User: Which surface should I picture this nanobody covering on its target, an Imm45 family immunity protein from Acinetobacter?

Target sequence: MNWSKLVDNPNIRIQRGMLFKFEKKYPFKEEVIMMTCEEGFNPFGLGLISLTGAQAGDNMYTLFPNEATRNGLMSKSLIENWNEWVYPNCNINEVMIHEGLSAHEL

Starting nanobody: QVQLQESGGGLVQAGGSLRLSCAASGSIASAIRVGWYRQAPGKQREFVAISINGNILYAGSVKGRFTISRDNAKNTVYLQMNSLEPEDTAVYYCNVADPFDSYWGQGTQVTVSA

Here is the predicted structure of the unmutated complex.
Amino acid sequence: MNWSKLVDNPNIRIQRGMLFKFEKKYPFKEEVIMMTCEEGFNPFGLGLISLTGAQAGDNMYTLFPNEATRNGLMSKSLIENWNEWVYPNCNINEVMIHEGLSAHEL
Amino acid sequence: QVQLQESGGGLVQAGGSLRLSCAASGSIASAIRVGWYRQAPGKQREFVAISINGNILYAGSVKGRFTISRDNAKNTVYLQMNSLEPEDTAVYYCNVADPFDSYWGQGTQVTVSA
Repeated sequence: MNWSKLVDNPNIRIQRGMLFKFEKKYPFKEEVIMMTCEEGFNPFGLGLISLTGAQAGDNMYTLFPNEATRNGLMSKSLIENWNEWVYPNCNINEVMIHEGLSAHEL
Repeated sequence: QVQLQESGGGLVQAGGSLRLSCAASGSIASAIRVGWYRQAPGKQREFVAISINGNILYAGSVKGRFTISRDNAKNTVYLQMNSLEPEDTAVYYCNVADPFDSYWGQGTQVTVSA
């Protein structure tokens, strides 16, 4: 399983099944893993669902704007808009990306 | 820690309108996801309306009749409910979430009479 910094990967296409890991530092250090997921009947619908923590498996946590996903979402666009689309209280330089899990890695 | 309190429920005749409010004890300006859920007696809680990063989703049964909105200056989420039907009778819950924490209100009863 190869985690790398999102900011070190600015030229990749964000695809369903990719994972993101980031943390808050206050009041307690806590880490969340989210997965890129498609929204059912919207052909451009792409967002994140939580895999860990209190919201694991709940409805889509966030949806990226359709204009950002219409022609494929590039990672540098996600990097530039992370605070607005995902979470403003984390350091983008600490967000990790993984291309996706396979069954044998679990 | 954010506490949520719903208000605006009550008894209304079919075809009527209600506006639910959900007051937060702290700032919700950074909350990416806000929503309304409902639970009728003997049923599981179901999604009603969710605003996700400015994208709004409605359950099919309420689309066109209900409108979710928020006022960050007042730390309040709203659900405008029009053309109410008896099937809308339920306890309505407000939810606010960030990546780490999810907060729920205690609920407000909405009863729609025929």

Expert: The surface spans target strands around F22 to K24, E30 to M34 and Y61 to L63, a helical stretch at E84 to V86, and nearby loops carrying E39, Q55, D58 and Y87. It mixes aromatic and aliphatic side chains with charged ones, mostly acidic. The starting nanobody has no reliable placement on the target. All structures and binding outcomes here are computed predictions, not laboratory measurements.

User: What happens with N55K, in the binder's CDR2?

Expert: The mutant ranks better than the start and becomes the working design. Where the asparagine has no dependable contacts to compare, the lysine forms a salt bridge with target E39, lies against L63, and hydrogen-bonds to N66 and the backbone of F64. Lysine probably suits this spot because its long stem can cover a leucine while its charged tip reaches an acid.

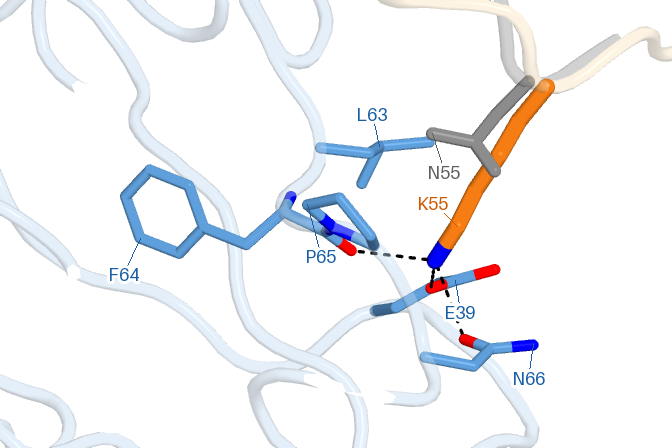
Binder swap N55K near target E39, L63, F64 and N66, with the old side chain gray, the new one orange and target residues blue. Here and below, any dashes link polar atoms that lie close in one sampled model; a bond that most other predictions lack is treated as absent in the text.

User: And D98K, in CDR3?

Expert: It ranks far worse. Binder D98 rests against target Y87 and hydrogen-bonds through its backbone to target Q55; with lysine, the nanobody cannot be placed reliably. The reversed charge or the extra length may disturb the loop, though the contacts do not say how.

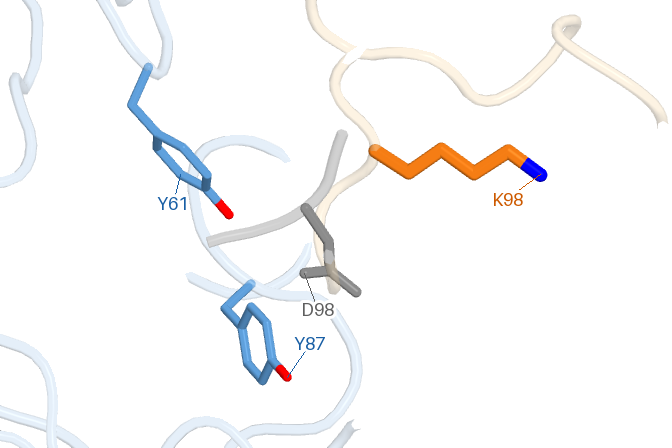
Binder swap D98K beside target Y61 and Y87.

User: How does L57F fare, in CDR2?

Expert: The calculation favors it, so it joins N55K in the working design. The leucine has no consistent partner, whereas the phenylalanine reaches target L63. The larger ring plausibly adds hydrophobic cover to a residue that binder K55 already touches.

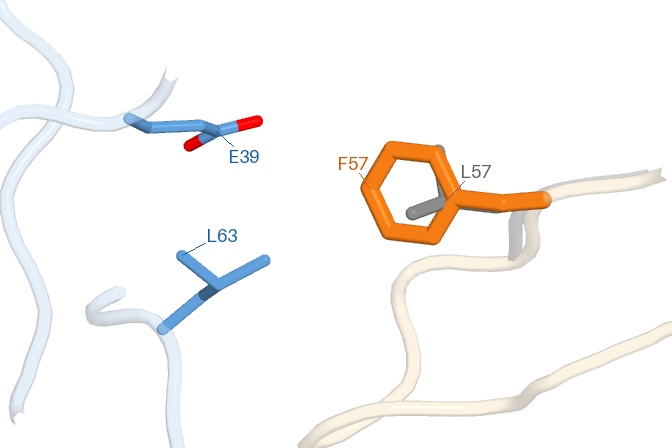
Binder swap L57F beside target E39 and L63.

User: What about N53Y, in the same loop?

Expert: This mutant is inferior by the score and is not kept. Binder N53 hydrogen-bonds to the backbone of target L63 and touches W85. Tyrosine instead lies against target P65, E84 and W85 and hydrogen-bonds to E84, while binder I52 picks up target M60. In this setting, the wider contact may not repay the lost backbone bond.

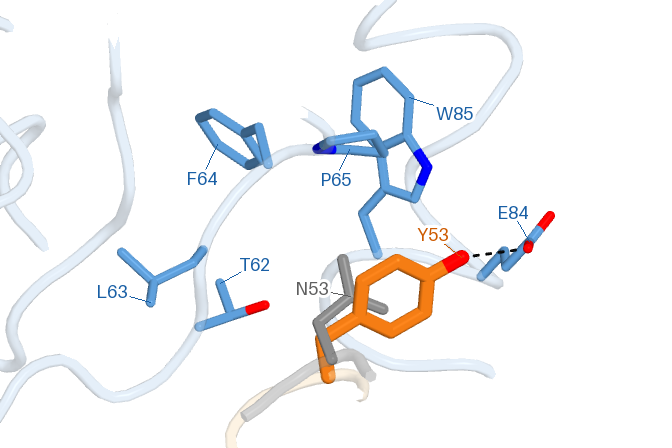
Binder swap N53Y among target L63, P65, E84 and W85.

User: Suppose N53Y comes with D101S, in CDR3.

Expert: The pair ranks far worse, with no trustworthy binding position. Besides removing the asparagine that bonds to target L63, it removes binder D101, which forms a salt bridge with target K24 but also sits near the like-charged E30. The serine is not tested alone, so its share of the drop is unclear.

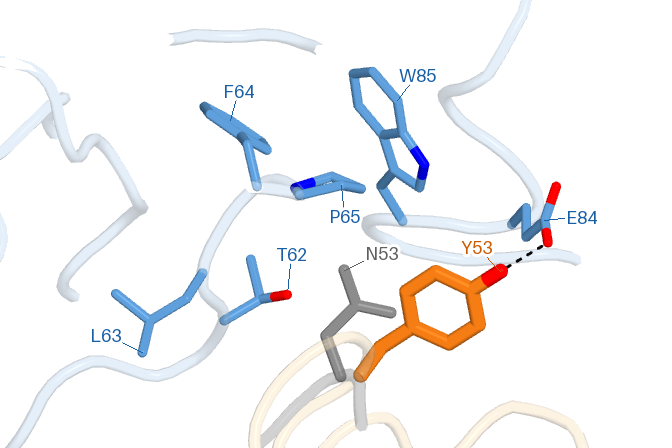
Binder swap N53Y, from the pair with D101S, near target L63, P65, E84 and W85.

User: And N53Y with A29S, in CDR1?

Expert: That pair is disfavored by the calculation. Binder A29 has no lasting contact, and the serine only grazes target P88. The tyrosine again trades the bond to target L63 for contacts with P65, E84 and W85, so the result resembles N53Y alone.

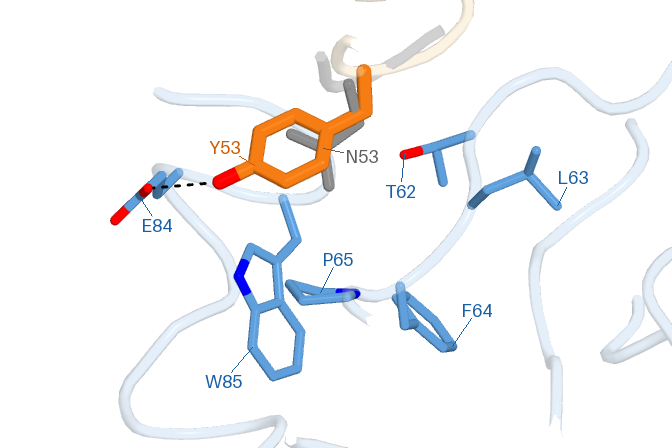
Binder swap N53Y, from the pair with A29S, near target L63, P65, E84 and W85.

User: What does A29S do by itself?

Expert: It ranks about level, and the working design keeps alanine. Neither side chain holds on to the target, which suggests that the tyrosine accounts for the previous decline.

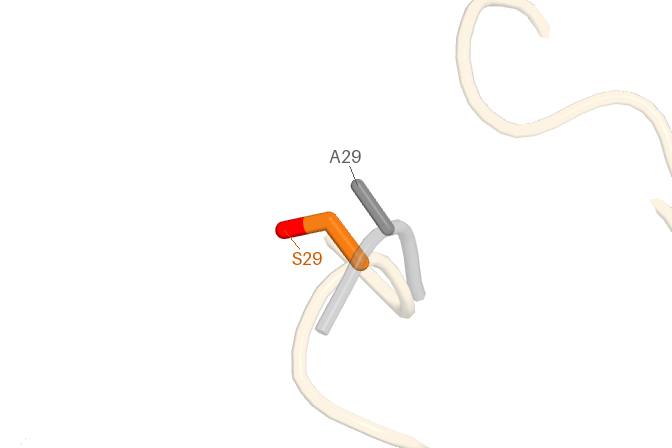
Binder swap A29S, with no target residue close enough to draw.

User: What about R33W in CDR1 with F100K in CDR3?

Expert: The mutant is far inferior by the score, and its placement becomes uncertain. Binder R33 forms a salt bridge with target D58 and hydrogen-bonds to the backbone of N59. Binder F100 nestles among target F22, E23, K24, E30, E31, V32 and Y87. Tryptophan cannot supply the charge, nor lysine the flat ring, and either loss could be responsible.

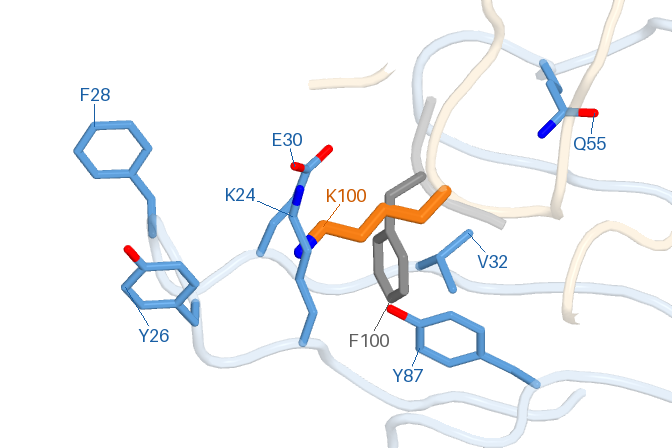
Binder swap F100K, laid onto the earlier design's pose, near target K24, E30, V32 and Y87.

User: How about I32N in CDR1, with A97P and F100A in CDR3?

Expert: They rank far worse, leaving no dependable complex. Binder I32 leans on target Y61 and T62, while binder A97 just brushes Q55 and Y61. The swaps make a hydrophobic contact polar, constrain the CDR3 backbone and delete the F100 ring, and these effects cannot be separated.

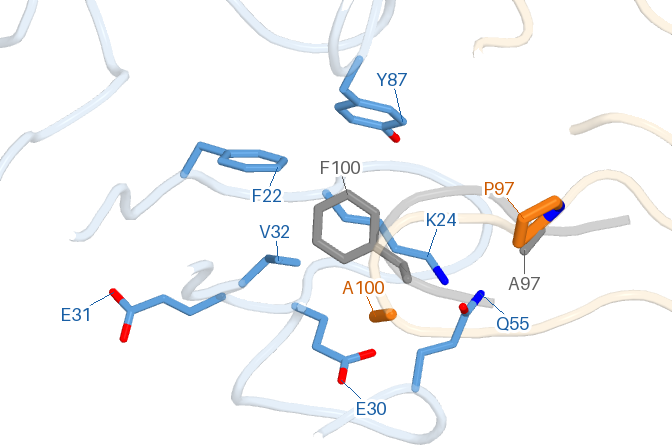
Binder swaps F100A and A97P near target F22, K24, V32, Q55 and Y87.

User: And I52V, in CDR2, with F100W?

Expert: This one ranks worse. Valine keeps the isoleucine's contacts with target T62 and L63. Tryptophan keeps most of the phenylalanine's partners, losing target E31 but hydrogen-bonding to the backbone of E30. Elsewhere, binder I32 gains target V86 and binder N53 loses W85. The bigger ring may fit less comfortably, though the smaller valine could also be the cost.

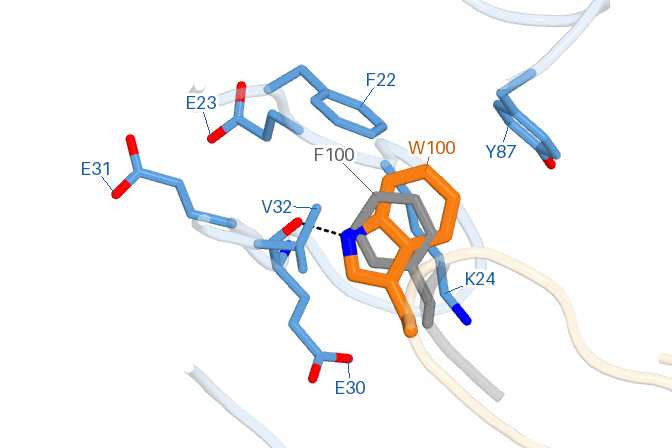
Binder swap F100W among target F22, K24, E30, V32 and Y87.

User: What does F100R do alone?

Expert: The calculation strongly disfavors it. The phenylalanine's contacts give way to a complex too uncertain to read. Although target E23, E30 and E31 might seem to invite arginine, the site apparently prefers a ring against F22, V32 and Y87.

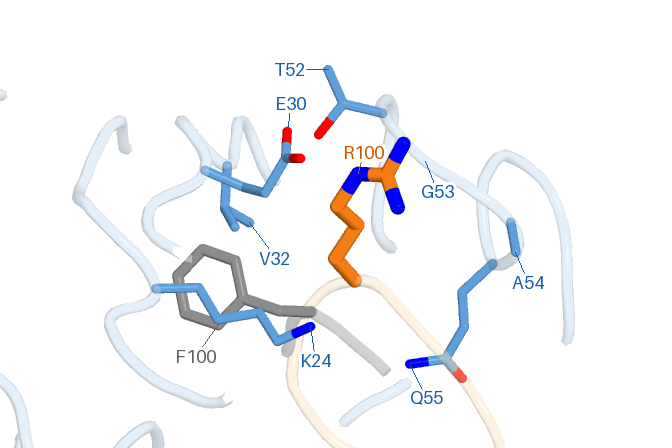
Binder swap F100R near target K24, E30, V32 and Q55.

User: What comes of I32D, D98A and D101S together?

Expert: They rank far worse, and the nanobody has no settled position. The old residues supply contact with target Y61 and T62, the backbone bond to Q55 and the salt bridge with K24, respectively. Putting a charge against target Y61 is a plausible penalty, but no swap is isolated.

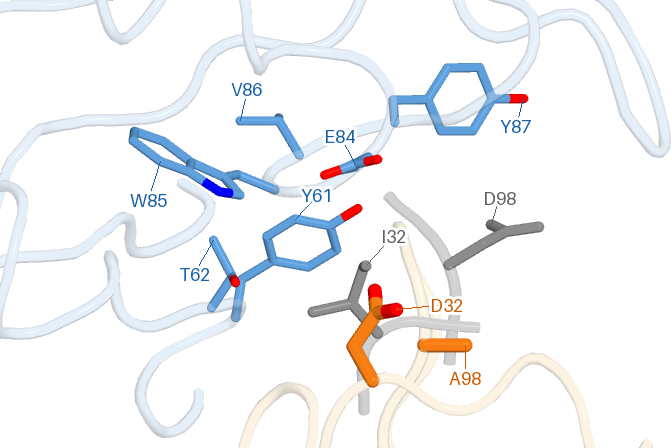
Binder swaps I32D and D98A near target Y61, T62, W85 and Y87.

User: And I32L with D101S?

Expert: This mutant is superior by the score, and both swaps enter the working design. Leucine keeps target Y61, exchanges T62 for W85 and V86, and hydrogen-bonds to Y61 through its backbone. Binder S30 gains its own backbone bond to target Y61 and a contact with Y87, while binder N53 loses W85.

Binder S101 only skims target K24 and Q55, giving up the salt bridge but also the like-charge pairing with E30. Better seating of CDR1 and reduced repulsion may both contribute. D101S also appears in two much poorer mutants, so its company evidently matters.

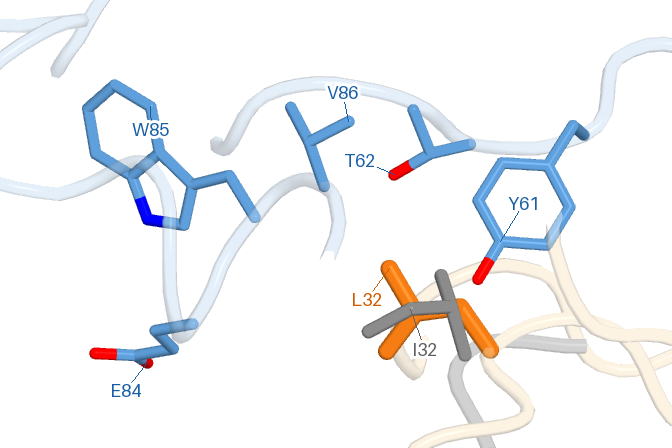
Binder swap I32L beside target Y61, T62, W85 and V86.

User: What about V34A in CDR1, with N53Y and G54Q in CDR2?

Expert: The trio ranks better, and all are carried forward. Binder position 34 has no regular target contact before or after. Tyrosine once more replaces the bond to target L63 with contacts at P65, E84 and W85 and a hydrogen bond to E84. Glutamine lightly touches target P65 and E84, where glycine has no steady partner. Binder K55 now lies against target E39 but loses its bond to F64.

The tyrosine's partners are the same as when it ranks worse, so they do not explain the reversal. The accompanying swaps may help, or the asparagine may be cheaper to replace now that it no longer touches target W85.

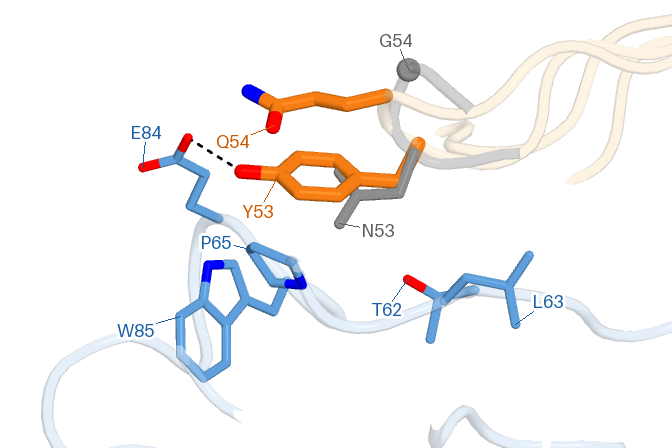
Binder swaps N53Y and G54Q near target L63, P65, E84 and W85.

User: How do D98Y and F100I fare?

Expert: They are heavily disfavored, and no reliable arrangement emerges. Binder D98 provides the backbone bond to target Q55, and binder F100 fills the site beside F22 and V32. Branched isoleucine may be a poor substitute for a ring, or tyrosine may be too bulky at 98.

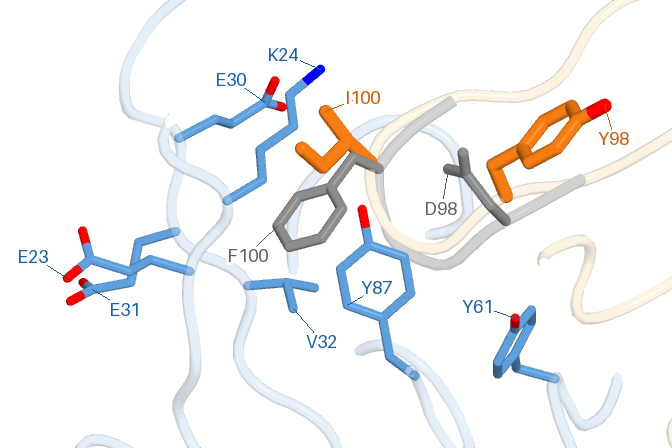
Binder swaps F100I and D98Y, laid onto the earlier design's pose, near target K24, V32, Y61 and Y87.

User: And L32M, K55N and A97L?

Expert: That mutant ranks far worse. Methionine retains the leucine's contacts and adds target T62, and binder L97 presses on target Q55, which alanine only brushes. Asparagine at 55 keeps target L63 but loses the E39 salt bridge and the N66 hydrogen bond.

Binder R33 also loses its hydrogen bond to target Q55 and its close fit against D58. New bonds from binder Y53 to target W85 and from the binder's S101 backbone to target Q55 do not compensate. The losses at binder 55 and 33 are the likeliest causes.

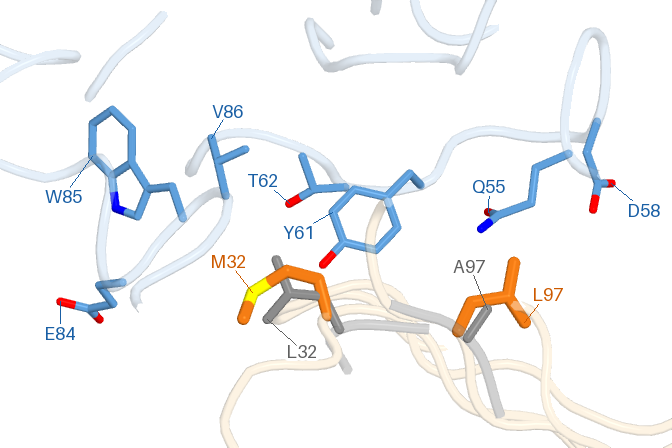
Binder swaps L32M and A97L near target Q55, D58, Y61 and W85.

User: What about S30I in CDR1, with F100D and S102I in CDR3?

Expert: By the score, it is far inferior. Binder S30 bonds to target Y61 and touches Y87 and P88, and isoleucine keeps none of this. Aspartate at 100 forms a salt bridge with target K24 and a backbone bond with A54, but abandons partners including F22 and Y87 and sits near the negative E30. Binder I102 reaches target A54 and Q55, where serine has no stable contact.

Binder D98 gains a salt bridge with target K24, and binder P99 gains target V32 and S50. However, binder L32 loses its bond to target Y61, and binder R33 its close fit against D58. The new CDR3 contacts seem a poor exchange for the ring and the CDR1 bonds.

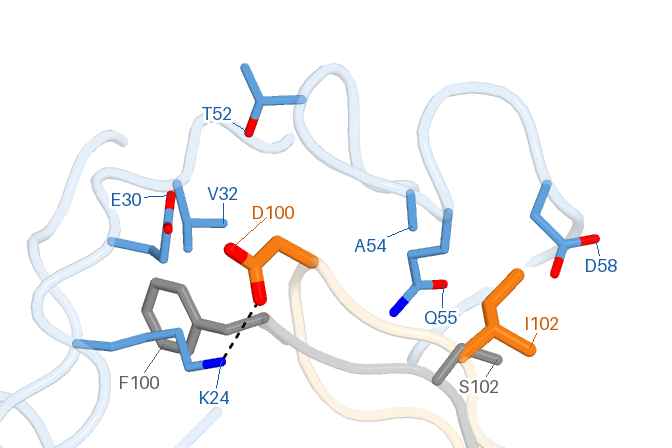
Binder swaps F100D and S102I near target K24, E30, V32, A54 and Q55.

User: And L32G with F100Y?

Expert: The pair ranks far worse, with no convincing placement. Glycine removes the side chain lying against target Y61, W85 and V86, and tyrosine adds a hydroxyl to the ring beside target F22 and V32. Either could hurt, so the effect of tyrosine alone remains unknown.

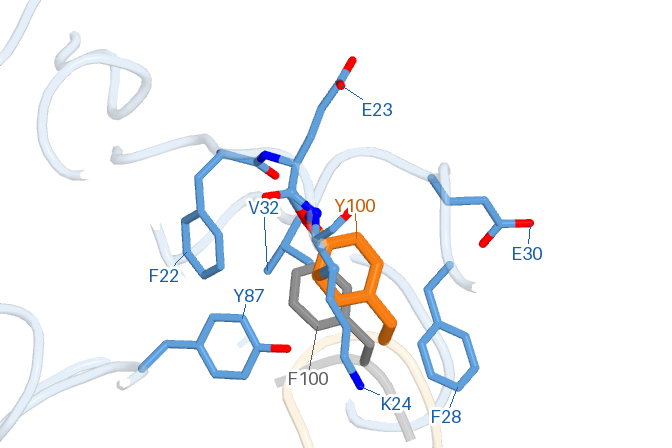
Binder swap F100Y among target F22, K24, E30, V32 and Y87.

User: Which design comes out best overall?

Expert: The one carrying I32L, V34A, N53Y, G54Q, K55 from N55K, L57F and D101S. It ranks far better than the start, and its interface is predicted with confidence.

Final sequence: QVQLQESGGGLVQAGGSLRLSCAASGSIASALRAGWYRQAPGKQREFVAISIYQKIFYAGSVKGRFTISRDNAKNTVYLQMNSLEPEDTAVYYCNVADPFSSYWGQGTQVTVSA

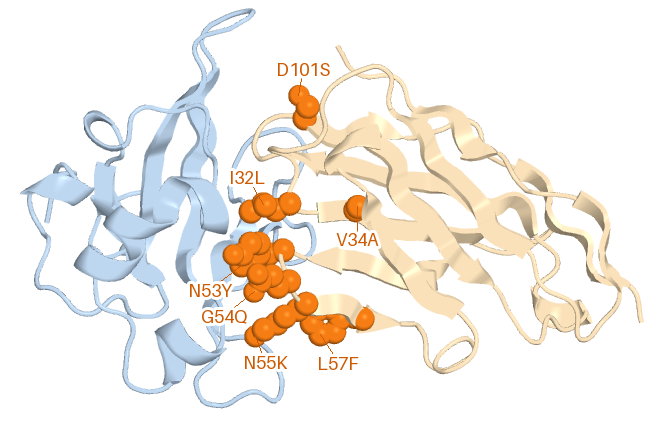
The whole final complex, with the target pale blue, the binder pale orange and side chains that differ from the start as orange spheres.

User: So what does this target want from a binder?

Expert: The predictions favor hydrophobic contacts flanked by well-placed positive charges. In CDR3, that means phenylalanine at 100 against target F22, V32 and Y87, with binder P99 against target F22, M34, Y61 and Y87, and aspartate retained at 98. In CDR1, they favor leucine at 32 against target Y61, W85 and V86, backbone bonds from binder 30 and 32 to Y61, and arginine at 33 paired with target D58.

In CDR2, they favor lysine at 55 for target E39 and N66, with binder I52 and F57 covering target L63. Tyrosine at binder 53 and serine at 101 are favored only in particular combinations.

The predictions argue against lysine at binder 98 and arginine at 100, each costly alone. Every mutant that replaces binder F100 ranks worse, as does every one with asparagine, aspartate or glycine at 32, although nearly all of these carry other swaps too.